# A minibinder against a YdhG-like domain, one substitution at a time

The target is a YdhG-like domain-containing protein from Gammaproteobacteria, and the binder is an 80-residue minibinder.

Target sequence: MKPTIESYLASLADDRQPAMTKLRSAIVNNLPSGFEEIMENMPSYVVPLSLFPAGYHCTPNTPLPFISFASQKNFVALYHFGMYADQELKDWFVAEYPKHMKTKLDMGKSCVRFKKPDQIPFELIAELAARRTVDEWLACYQNVKPR

Starting binder sequence: MSKKEELRKLVLEKLKIFEKQIPQIKELIKSAHKEGKPFPIFLFLYFAYKQFLVKNGVDMTKEAEEILDEYLKKLFKKYK

The two are predicted to dock like this:
């Protein structure tokens, strides 16, 4: 039986399940059209191969990711690949975070980490999810440059 | 062994395993350099490796991300 996002969420601990369910809703309800929700190892939102056949050259039939999220041992992780490649988007998110949260932002290149599942800024994440279309993400990804 | 060193050993072990699962990786990186656009491929591989680490039980802490970044930068220099 293939895992579903629903079975994944149902398998989570009691203190993680509500936060992860709300996280899915914040993303799904605000994600622009054209992105596809998939479930491999974690909930993920991708540009389907029908729209971007190039995908991964190193792993055939692997669509370009945009967002994923996971309950990990020590934190809930939100992975937004656009923020790695799109400095304007990252700067916006960093600037907005303290308007929503008293906690210090724990962020890597594309990973935002939330140690306490009751301290996740779902409204900000909803806005983040909405801020780039498929075409904008594709253009950003294809033109990303090292700094 | 310290916790930091144990994490580094574990992460590097997983990264080497995943690299072997991509036999075309050398050609992919060389082609990206030849076309003058290595960073989109670097970013794509970064995401693929991160997904593999998470699948194999590695929390993607700042330290784990740094180890992955260093590994890929070295790989891109090696196959330039």
């Amino acid at each position: 039986m293939k895992p579903t996002i629903e079975s994944y969420l149902a398998s989570l601990a009691d203190d993680r399940q509500p936060a992860m369910t709300k996280l899915r809703s914040a993303i799904v309800n605000n994600l622009p059209s054209g992105f596809e929700e998939i479930m491999e190892n974690m909930p993920s939102y991708v540009v389907p191969l029908s729209l971007f056949p190039a995908g991964y050259h190193c792993t055939p039939n692997t669509p370009l990711p945009f967002i994923s999220f996971a309950s990990q041992k020590n934190f809930v992780a939100l992975y937004h690949f656009g923020m790695y490649a799109d400095q304007e988007l990252k700067d916006w998110f960093v600037a907005e975070y303290p308007k929503h949260m008293k906690t210090k932002l724990d962020m890597g290149k594309s990973c935002v980490r939330f140690k306490k599942p009751d301290q996740i800024p779902f409204e900000l994440i909803a806005e983040l999810a909405a801020r780039r279309t498929v075409d904008e993400w594709l253009a950003c990804y294809q033109n990303v440059k090292p700094r | 062994m310290s916790k930091k060193e144990e994490l580094r050993k574990l992460v590097l072990e997983k990264l080497k395993i995943f690299e072997k699962q991509i036999p075309q990786i050398k050609e992919l990186i060389k082609s990206a350099h030849k076309e003058g656009k290595p960073f989109p491929i670097f970013l794509f591989l970064y995401f693929a490796y991160k997904q593999f680490l998470v699948k194999n039980g590695v929390d993607m802490t700042k330290e784990a991300e740094e180890i992955l970044d260093e590994y890929l930068k070295k790989l891109f220099k090696k196959y330039k």

Nothing here was tested at the bench: the structures, and every effect on binding, are a model's predictions.

## Helix 3 along Tyr79, Phe81 and Tyr84

Step 1 is Lys50Gln, in the binder's helix 3. The substitution is predicted to render the binder far more potent at binding the target than the working design, which at this point is simply the starting design. Lys50 lies against the target's Tyr79 and Phe81, with no acidic partner among its contacts. Gln50 keeps Tyr79, gives up Phe81 and gains a hydrogen bond to the target's Ser110. A plausible reason is that an uncharged polar side chain suits this mix of aromatic ring and hydroxyl better than a positive charge does. Lys50Gln is carried forward into the working design.

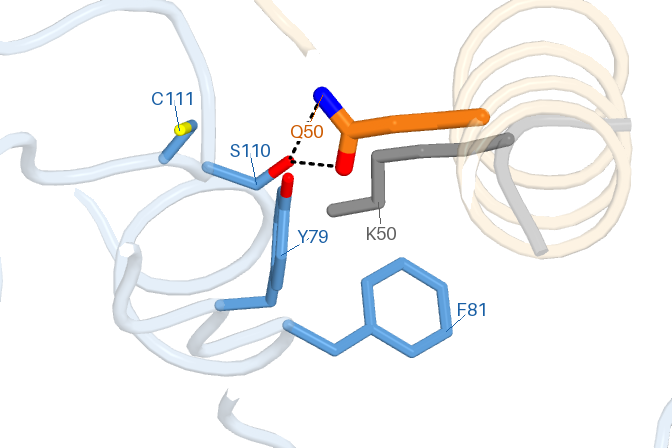
Lys50Gln, with the old side chain in gray, the new one in orange and the target's Tyr79, Phe81, Ser110 and Cys111 in blue. Each close-up shows one of several predicted models, with close polar atoms joined by dashes; the description keeps to bonds found in a majority of the models.

Step 2 is Leu43Phe + Lys55Arg, two positions on helix 3. When the pair is introduced into the working design, predicted binding declines. Leu43 nestles among the target's Phe81, Tyr84 and Ala85, whereas Phe43 holds only Tyr84. Lys55 has a salt bridge with the target's Glu40 and touches Asn41. Arg55 bonds instead to the backbone of Glu40 and to Ser44, and also reaches Met42. The extra hydrogen bonds at 55 evidently don't rescue the pair. Phenylalanine may be too bulky for the spot leucine fills, but the two changes came together, so neither can be blamed alone. The working design stays as it was.

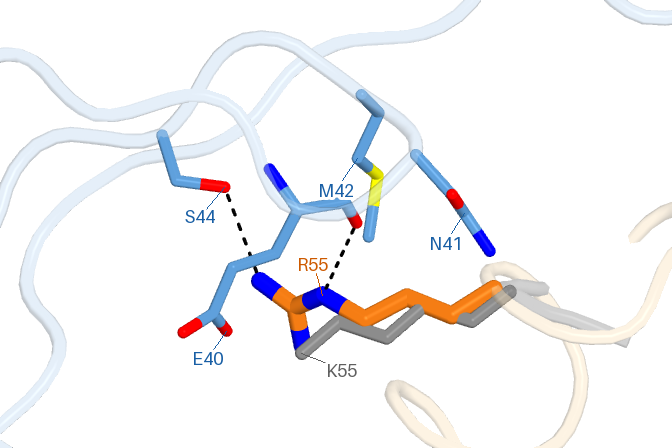
Lys55Arg beside the target's Glu40, Asn41, Met42 and Ser44.

Step 3 is Leu43Lys, at the same helix 3 position as one half of the previous pair. If the binder undergoes this substitution, its complex with the target is predicted to form about as readily. Lys43 loses the packing on the target's Phe81 and Ala85, stays against Tyr84, and makes a hydrogen bond to that residue's backbone. The likely reading is an even trade, with a new polar contact making up for lost greasy ones. With no predicted gain, the working design keeps Leu43.

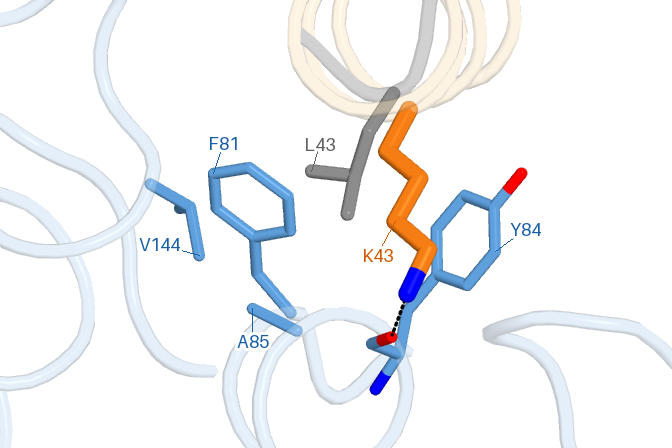
Leu43Lys near the target's Phe81, Tyr84, Ala85 and Val144.

Step 4 is Phe42Asn + Phe47Asn, again on helix 3. The double variant looks, by prediction, like a far worse binder than the working design. Phe42 only grazes the target's Tyr84, and Asn42 has no lasting contact at all. Phe47 is more deeply involved, resting on the target's Pro65, Phe81 and Ser110, while Asn47 retains Phe81 alone. Swapping a large aromatic side chain for a small polar one probably strips away much of the hydrophobic contact here. The contacts point more towards position 47 than 42, though this step cannot separate them. Both phenylalanines stay.

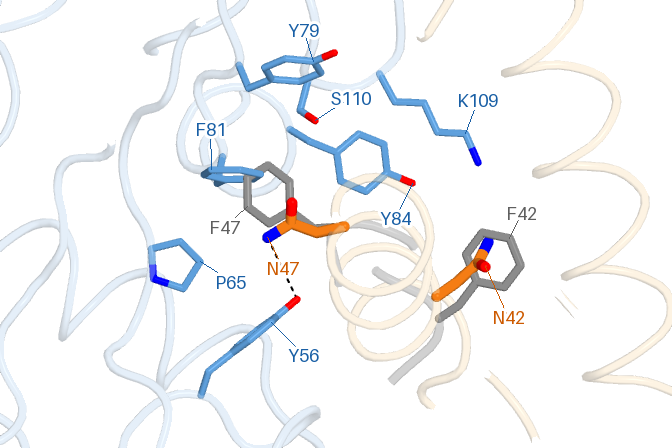
Phe42Asn and Phe47Asn, with the target's Tyr56, Pro65, Tyr79, Phe81, Tyr84, Lys109 and Ser110.

Step 5 is Tyr46Arg, on helix 3. It is predicted to render the binder about equally potent at binding the target. Tyr46 packs on the target's Tyr84 and Lys109, and Arg46 touches the same two residues. The cost one might expect is charge, since arginine and Lys109 are both positive. Elsewhere, the binder's Glu65 gains a hydrogen bond to the backbone of Lys109, which may help to offset that repulsion. The working design keeps Tyr46.

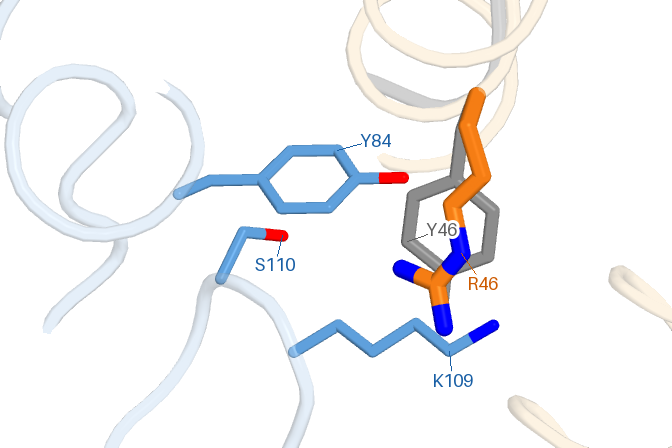
Tyr46Arg beside the target's Tyr84, Lys109 and Ser110.

## Helices 2 and 3 near the Tyr56 to Pro60 loop

Step 6 is Phe44Tyr + Leu45Met, neighbors on helix 3. When both are introduced into the working design, predicted binding holds roughly steady. Phe44 packs on the target's His57, Tyr141 and Val144, and its backbone bonds to Tyr56. Tyr44 keeps all of this and adds a side-chain hydrogen bond to the backbone of Tyr141. Leu45 and Met45 both pack on the target's Cys58. The substitutions preserve an aromatic ring at 44 and a hydrophobic chain at 45, which probably explains the small effect. Neither is carried forward.

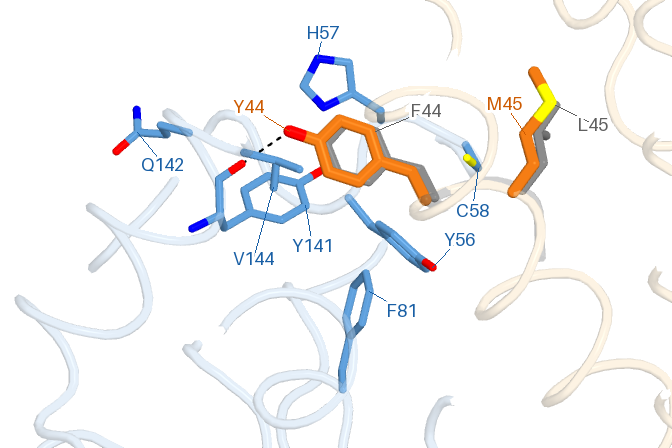
Phe44Tyr and Leu45Met around the target's Tyr56, His57, Cys58, Phe81, Tyr141, Gln142 and Val144.

Step 7 is Gln24Met + Tyr46Phe, the first on helix 2 and the second on helix 3. If the binder undergoes both, its complex with the target is predicted to form less readily. Gln24 makes a hydrogen bond to the backbone of the target's Cys58. Met24 cannot replace it in kind and packs on Pro60 instead. Phe46 keeps Tyr46's contacts with the target's Tyr84 and Lys109. The lost polar contact at 24 is the clearer change and may contribute, but the binder's Phe39 also loses its packing on Val144 and Arg147, and the pair is not separated. The working design is unchanged.

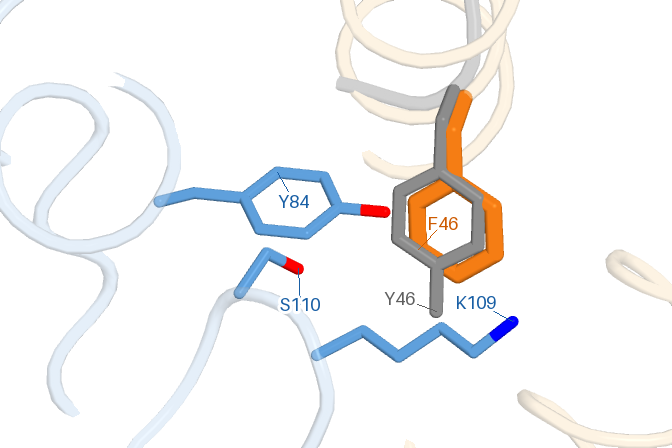
Tyr46Phe beside the target's Tyr84, Lys109 and Ser110.

## Positions 47 and 51 of helix 3

Step 8 is Phe47Tyr + Gln51Met, one helical turn apart. The double variant looks, by prediction, like a better binder than the working design. Tyr47 holds on to the target's Pro65, Phe81 and Ser110 and adds Tyr79. Gln51 has a hydrogen bond to the target's Ser68, which Met51 exchanges for packing on Met42 and Tyr79. The likely benefit is broader contact with the target's Tyr79, to which both new side chains contribute, so the credit stays shared. Both substitutions are carried forward, joining Lys50Gln in the working design.

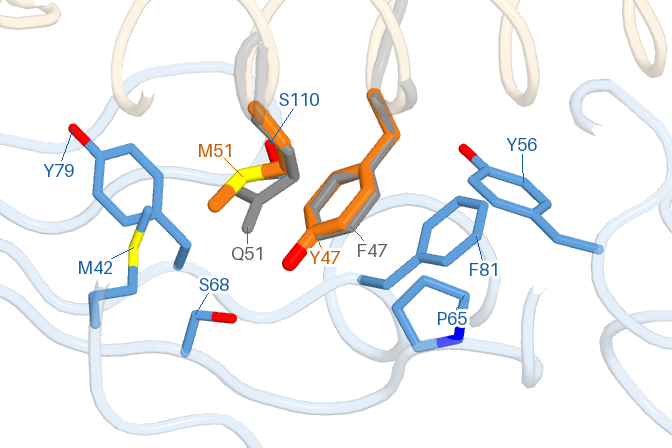
Phe47Tyr and Gln51Met, with the target's Met42, Tyr56, Pro65, Ser68, Tyr79, Phe81 and Ser110.

## The edge near His57, Thr59 and Pro60

Step 9 is Ile22Tyr, in a binder loop. It is predicted to render the binder about as potent at binding the target as the working design. Ile22 sits against the target's Thr59, and Tyr22 covers Thr59 and Pro60. The larger ring reaches a little further, but the added contact seems to be worth little at this spot. Ile22 remains.

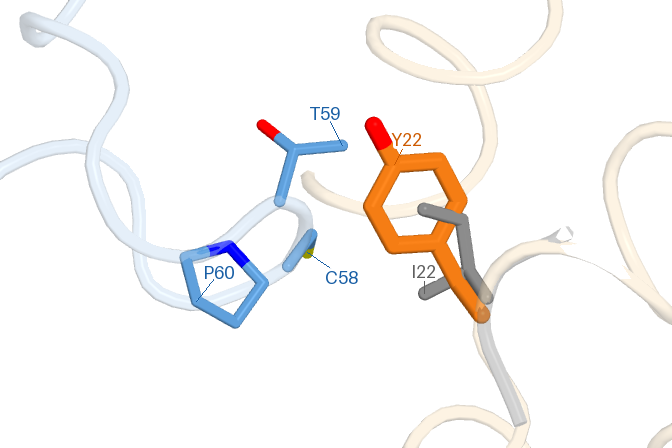
Ile22Tyr near the target's Cys58, Thr59 and Pro60.

Step 10 is Glu35Gln + Ile41Glu, on helices 2 and 3. When the two are introduced into the working design, predicted binding stays much the same. Glu35 has no lasting contact with the target, while Gln35 packs on Pro146 and Arg147 and bonds to the backbone of Arg147. Ile41 only brushes the target's His57, and Glu41 forms a hydrogen bond to it and also touches Pro146. These gains come with losses elsewhere, including Tyr47's packing on the target's Tyr79, which may cancel them. The working design stands.

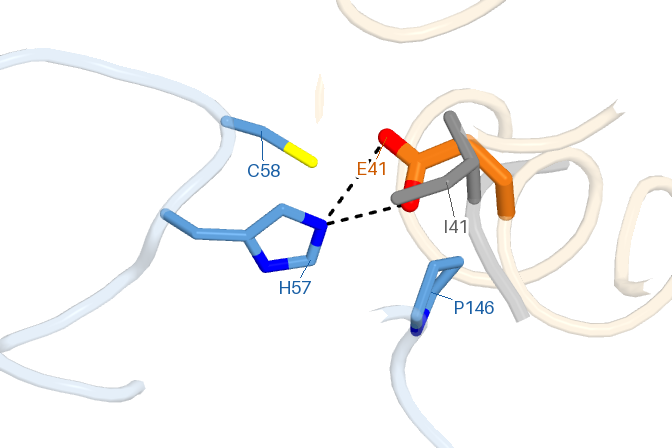
Ile41Glu by the target's His57, Cys58 and Pro146.

Step 11 is Phe44Leu + Glu65Asp, on helices 3 and 4. If the binder undergoes both, its complex with the target is predicted to form less readily. In the working design Phe44 packs on the target's His57, Cys58, Phe81, Tyr141 and Val144. Leu44 keeps Phe81 and Tyr141 and picks up Tyr56 and Lys145, but loses the other three. Asp65 preserves Glu65's salt bridge with the target's Arg113. The smaller, non-aromatic side chain at 44 is the likelier source of the decline, although the pair leaves this unproven. Neither is kept.

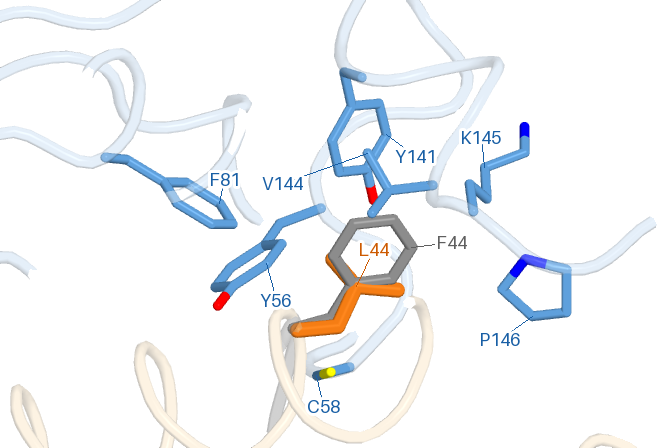
Phe44Leu, with the target's Tyr56, Cys58, Phe81, Tyr141, Val144, Lys145 and Pro146.

Step 12 is Ile41Glu, here without the change at 35. The variant looks, by prediction, like neither a clearly better nor a clearly worse binder than the working design. Glu41 again has its hydrogen bond to the target's His57, where Ile41 makes only slight contact. As before, Tyr47 loses its packing on Tyr79, so gain and loss may balance. With Glu41 neutral both alone and alongside Gln35, neither substitution shows a predicted advantage. Ile41 stays.

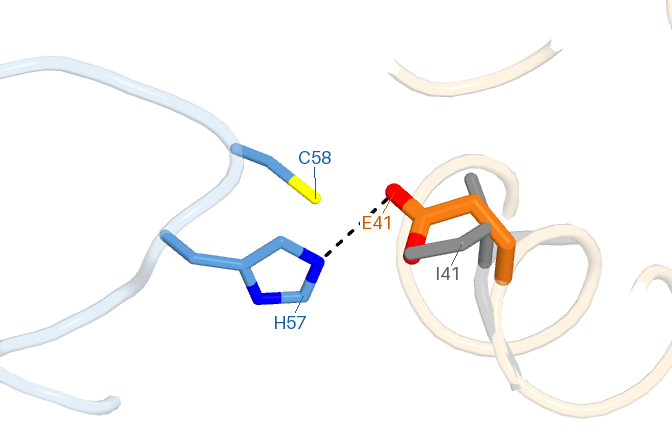
Ile41Glu by the target's His57 and Cys58.

Step 13 is Gln24Glu, on helix 2. It is predicted to render the binder about equally potent at binding the target. Gln24 now packs on the target's Pro60, and Glu24 has no lasting contact with the target. That the loss costs so little suggests the contact contributes little in the working design, which keeps Gln24.

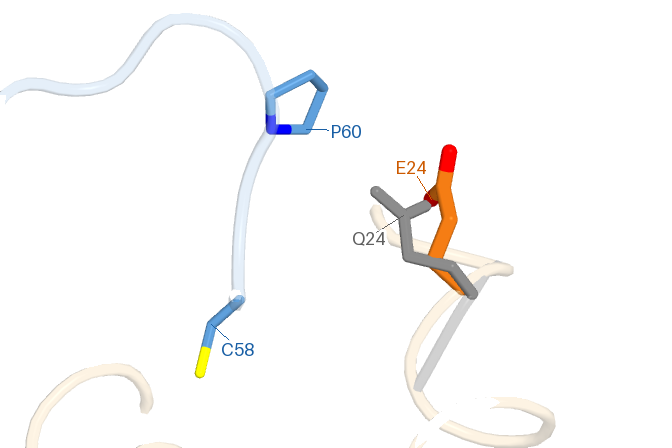
Gln24Glu near the target's Cys58 and Pro60.

## The loop between helices 3 and 4

Step 14 is Met60Glu. When it is introduced into the working design, predicted binding declines sharply. Met60 packs on the target's Tyr79, and its backbone bonds to Arg113. Glu60 keeps that backbone bond, adds another to Gln72, and makes a side-chain hydrogen bond to Ser110, yet its packing on Tyr79 is gone. The likely reason is that a charged side chain is a poor replacement for a greasy one against an aromatic ring, and the new hydrogen bonds don't make up for it. Met60 stays.

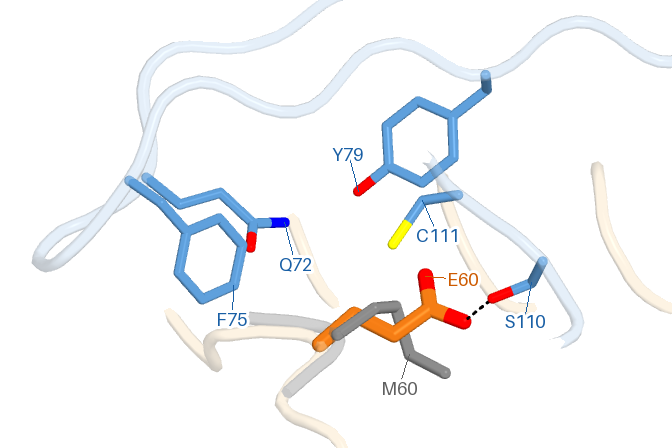
Met60Glu, with the target's Gln72, Phe75, Tyr79, Ser110 and Cys111.

## Helix 3 and its neighbors, revisited

Step 15 is Leu43Ile. If the binder undergoes this substitution, its complex with the target is predicted to form about as readily. Ile43 keeps the target's Tyr84 but loses Phe81 and Ala85, much as Lys43 does. The two side chains are alike in size and greasiness, which fits a small effect. Leu43 is retained.

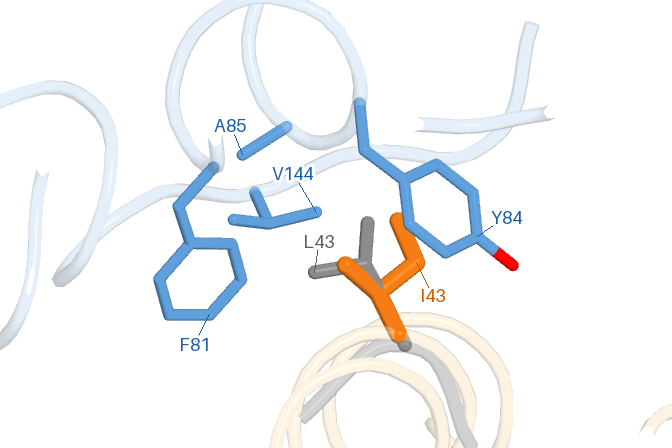
Leu43Ile near the target's Phe81, Tyr84, Ala85 and Val144.

Step 16 is Ile22Tyr + Leu43Lys, combining two substitutions already met singly. The double variant looks, by prediction, like neither a better nor a worse binder than the working design, give or take a little. Tyr22 again adds the target's Pro60, and Lys43 again trades packing on Phe81 and Ala85 for a hydrogen bond to the backbone of Tyr84. Together they behave as they do apart, with no sign that one helps the other. Neither is adopted.

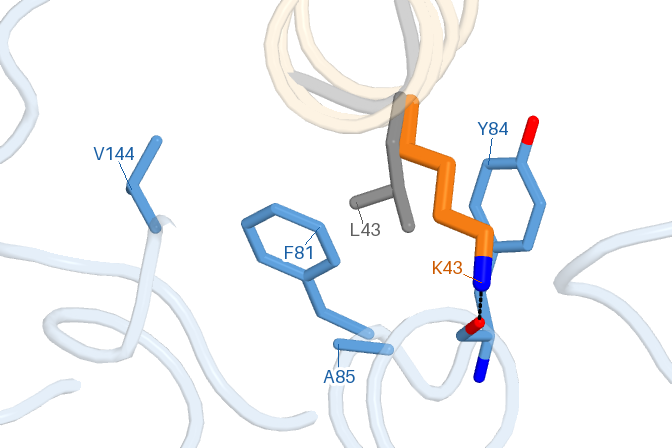
Leu43Lys near the target's Phe81, Tyr84, Ala85 and Val144.

Step 17 is Ile41Leu + Ala48Gln, both on helix 3. The pair is predicted to render the binder less potent at binding the target. Leu41, like Ile41, makes only marginal contact. Ala48 packs on the target's Tyr56 and bonds to it through its backbone. Gln48 loses both contacts and merely skims Thr62. The larger side chain may not fit where alanine sits close to Tyr56, though the two changes were not tried separately. The working design stays the same.

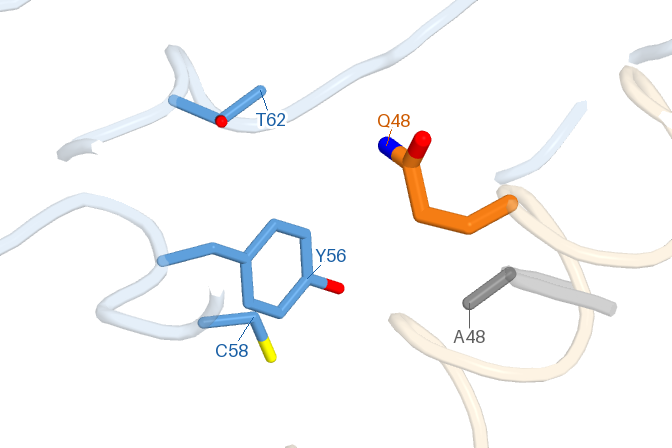
Ala48Gln beside the target's Tyr56, Cys58 and Thr62.

Step 18 is Phe44Pro, on helix 3. When it is introduced into the working design, predicted binding declines. Pro44 keeps the backbone bond to the target's Tyr56 and the packing on His57, Phe81 and Val144, but loses Cys58 and Tyr141. The smaller side chain, without an aromatic ring, probably fills this site less well. Here the substitution stands alone, so the predicted decline belongs to position 44. Phe44 stays.

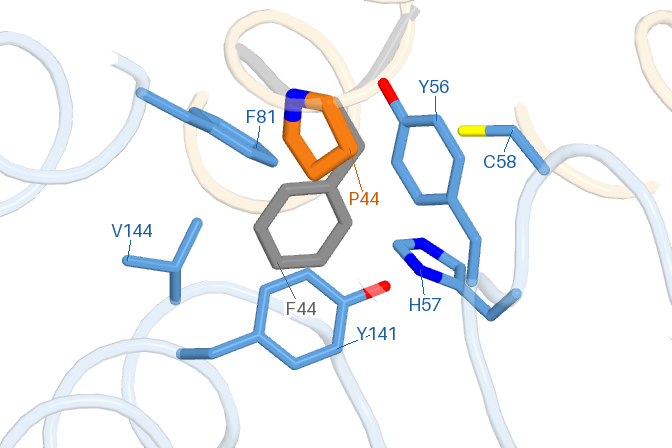
Phe44Pro, with the target's Tyr56, His57, Cys58, Phe81, Tyr141 and Val144.

## The final design

The best design overall is the working design from step 8, which carries Lys50Gln, Phe47Tyr and Gln51Met. It is predicted to bind far better than the starting design.

Final binder sequence: MSKKEELRKLVLEKLKIFEKQIPQIKELIKSAHKEGKPFPIFLFLYYAYQMFLVKNGVDMTKEAEEILDEYLKKLFKKYK

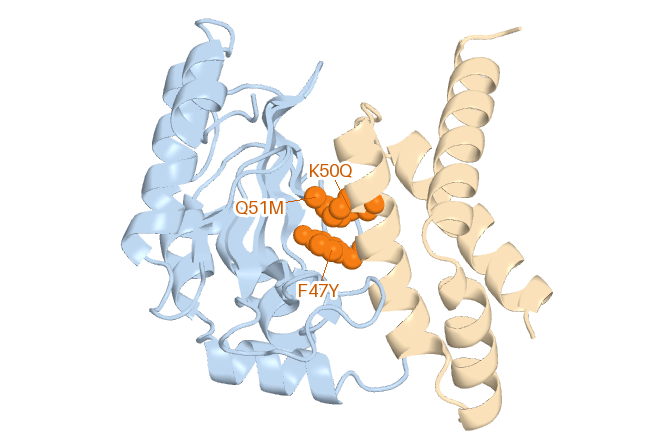
The whole final complex, with the target in pale blue, the binder in pale orange and the side chains that differ from the start as orange spheres.

## What this target wants from a binder

The predictions favor a binder whose helix 3 lays a mostly hydrophobic, aromatic-rich face against the target. Position 44 wants a large aromatic side chain, set among the target's His57, Cys58, Phe81, Tyr141 and Val144. Proline is predicted to be worse there, and leucine also fares worse, though alongside Glu65Asp. Tyrosine appears acceptable, judged together with Leu45Met. Position 47 also seems to want an aromatic ring, over Pro65 and Phe81. Tyrosine is part of a favorable pair and asparagine part of a very unfavorable one.

Around the target's Tyr79, the predictions favor uncharged side chains. Glutamine at 50 is the clearest single gain, methionine at 51 shares its credit with Tyr47, and methionine at 60 should not give way to glutamate. At 48, small alanine looks safer than glutamine, with the caveat that Ile41Leu came along with that change.

Other positions are more forgiving. Position 43 accepts leucine, isoleucine or lysine with little predicted difference, while phenylalanine is doubtful, having been tried only with Lys55Arg. Tyrosine at 22, glutamate at 24 or 41, and arginine at 46 change little, so these are places to adjust other properties rather than to seek affinity. On helix 4, Glu65 and Asp69 form salt bridges with the target's Arg113 and Lys109. Keeping acids there is sensible, but no step tests the loss of either charge.

The broadest caution is that a new hydrogen bond is no guarantee of better predicted binding. At position 60, new ones accompany a sharp decline when packing on Tyr79 is lost.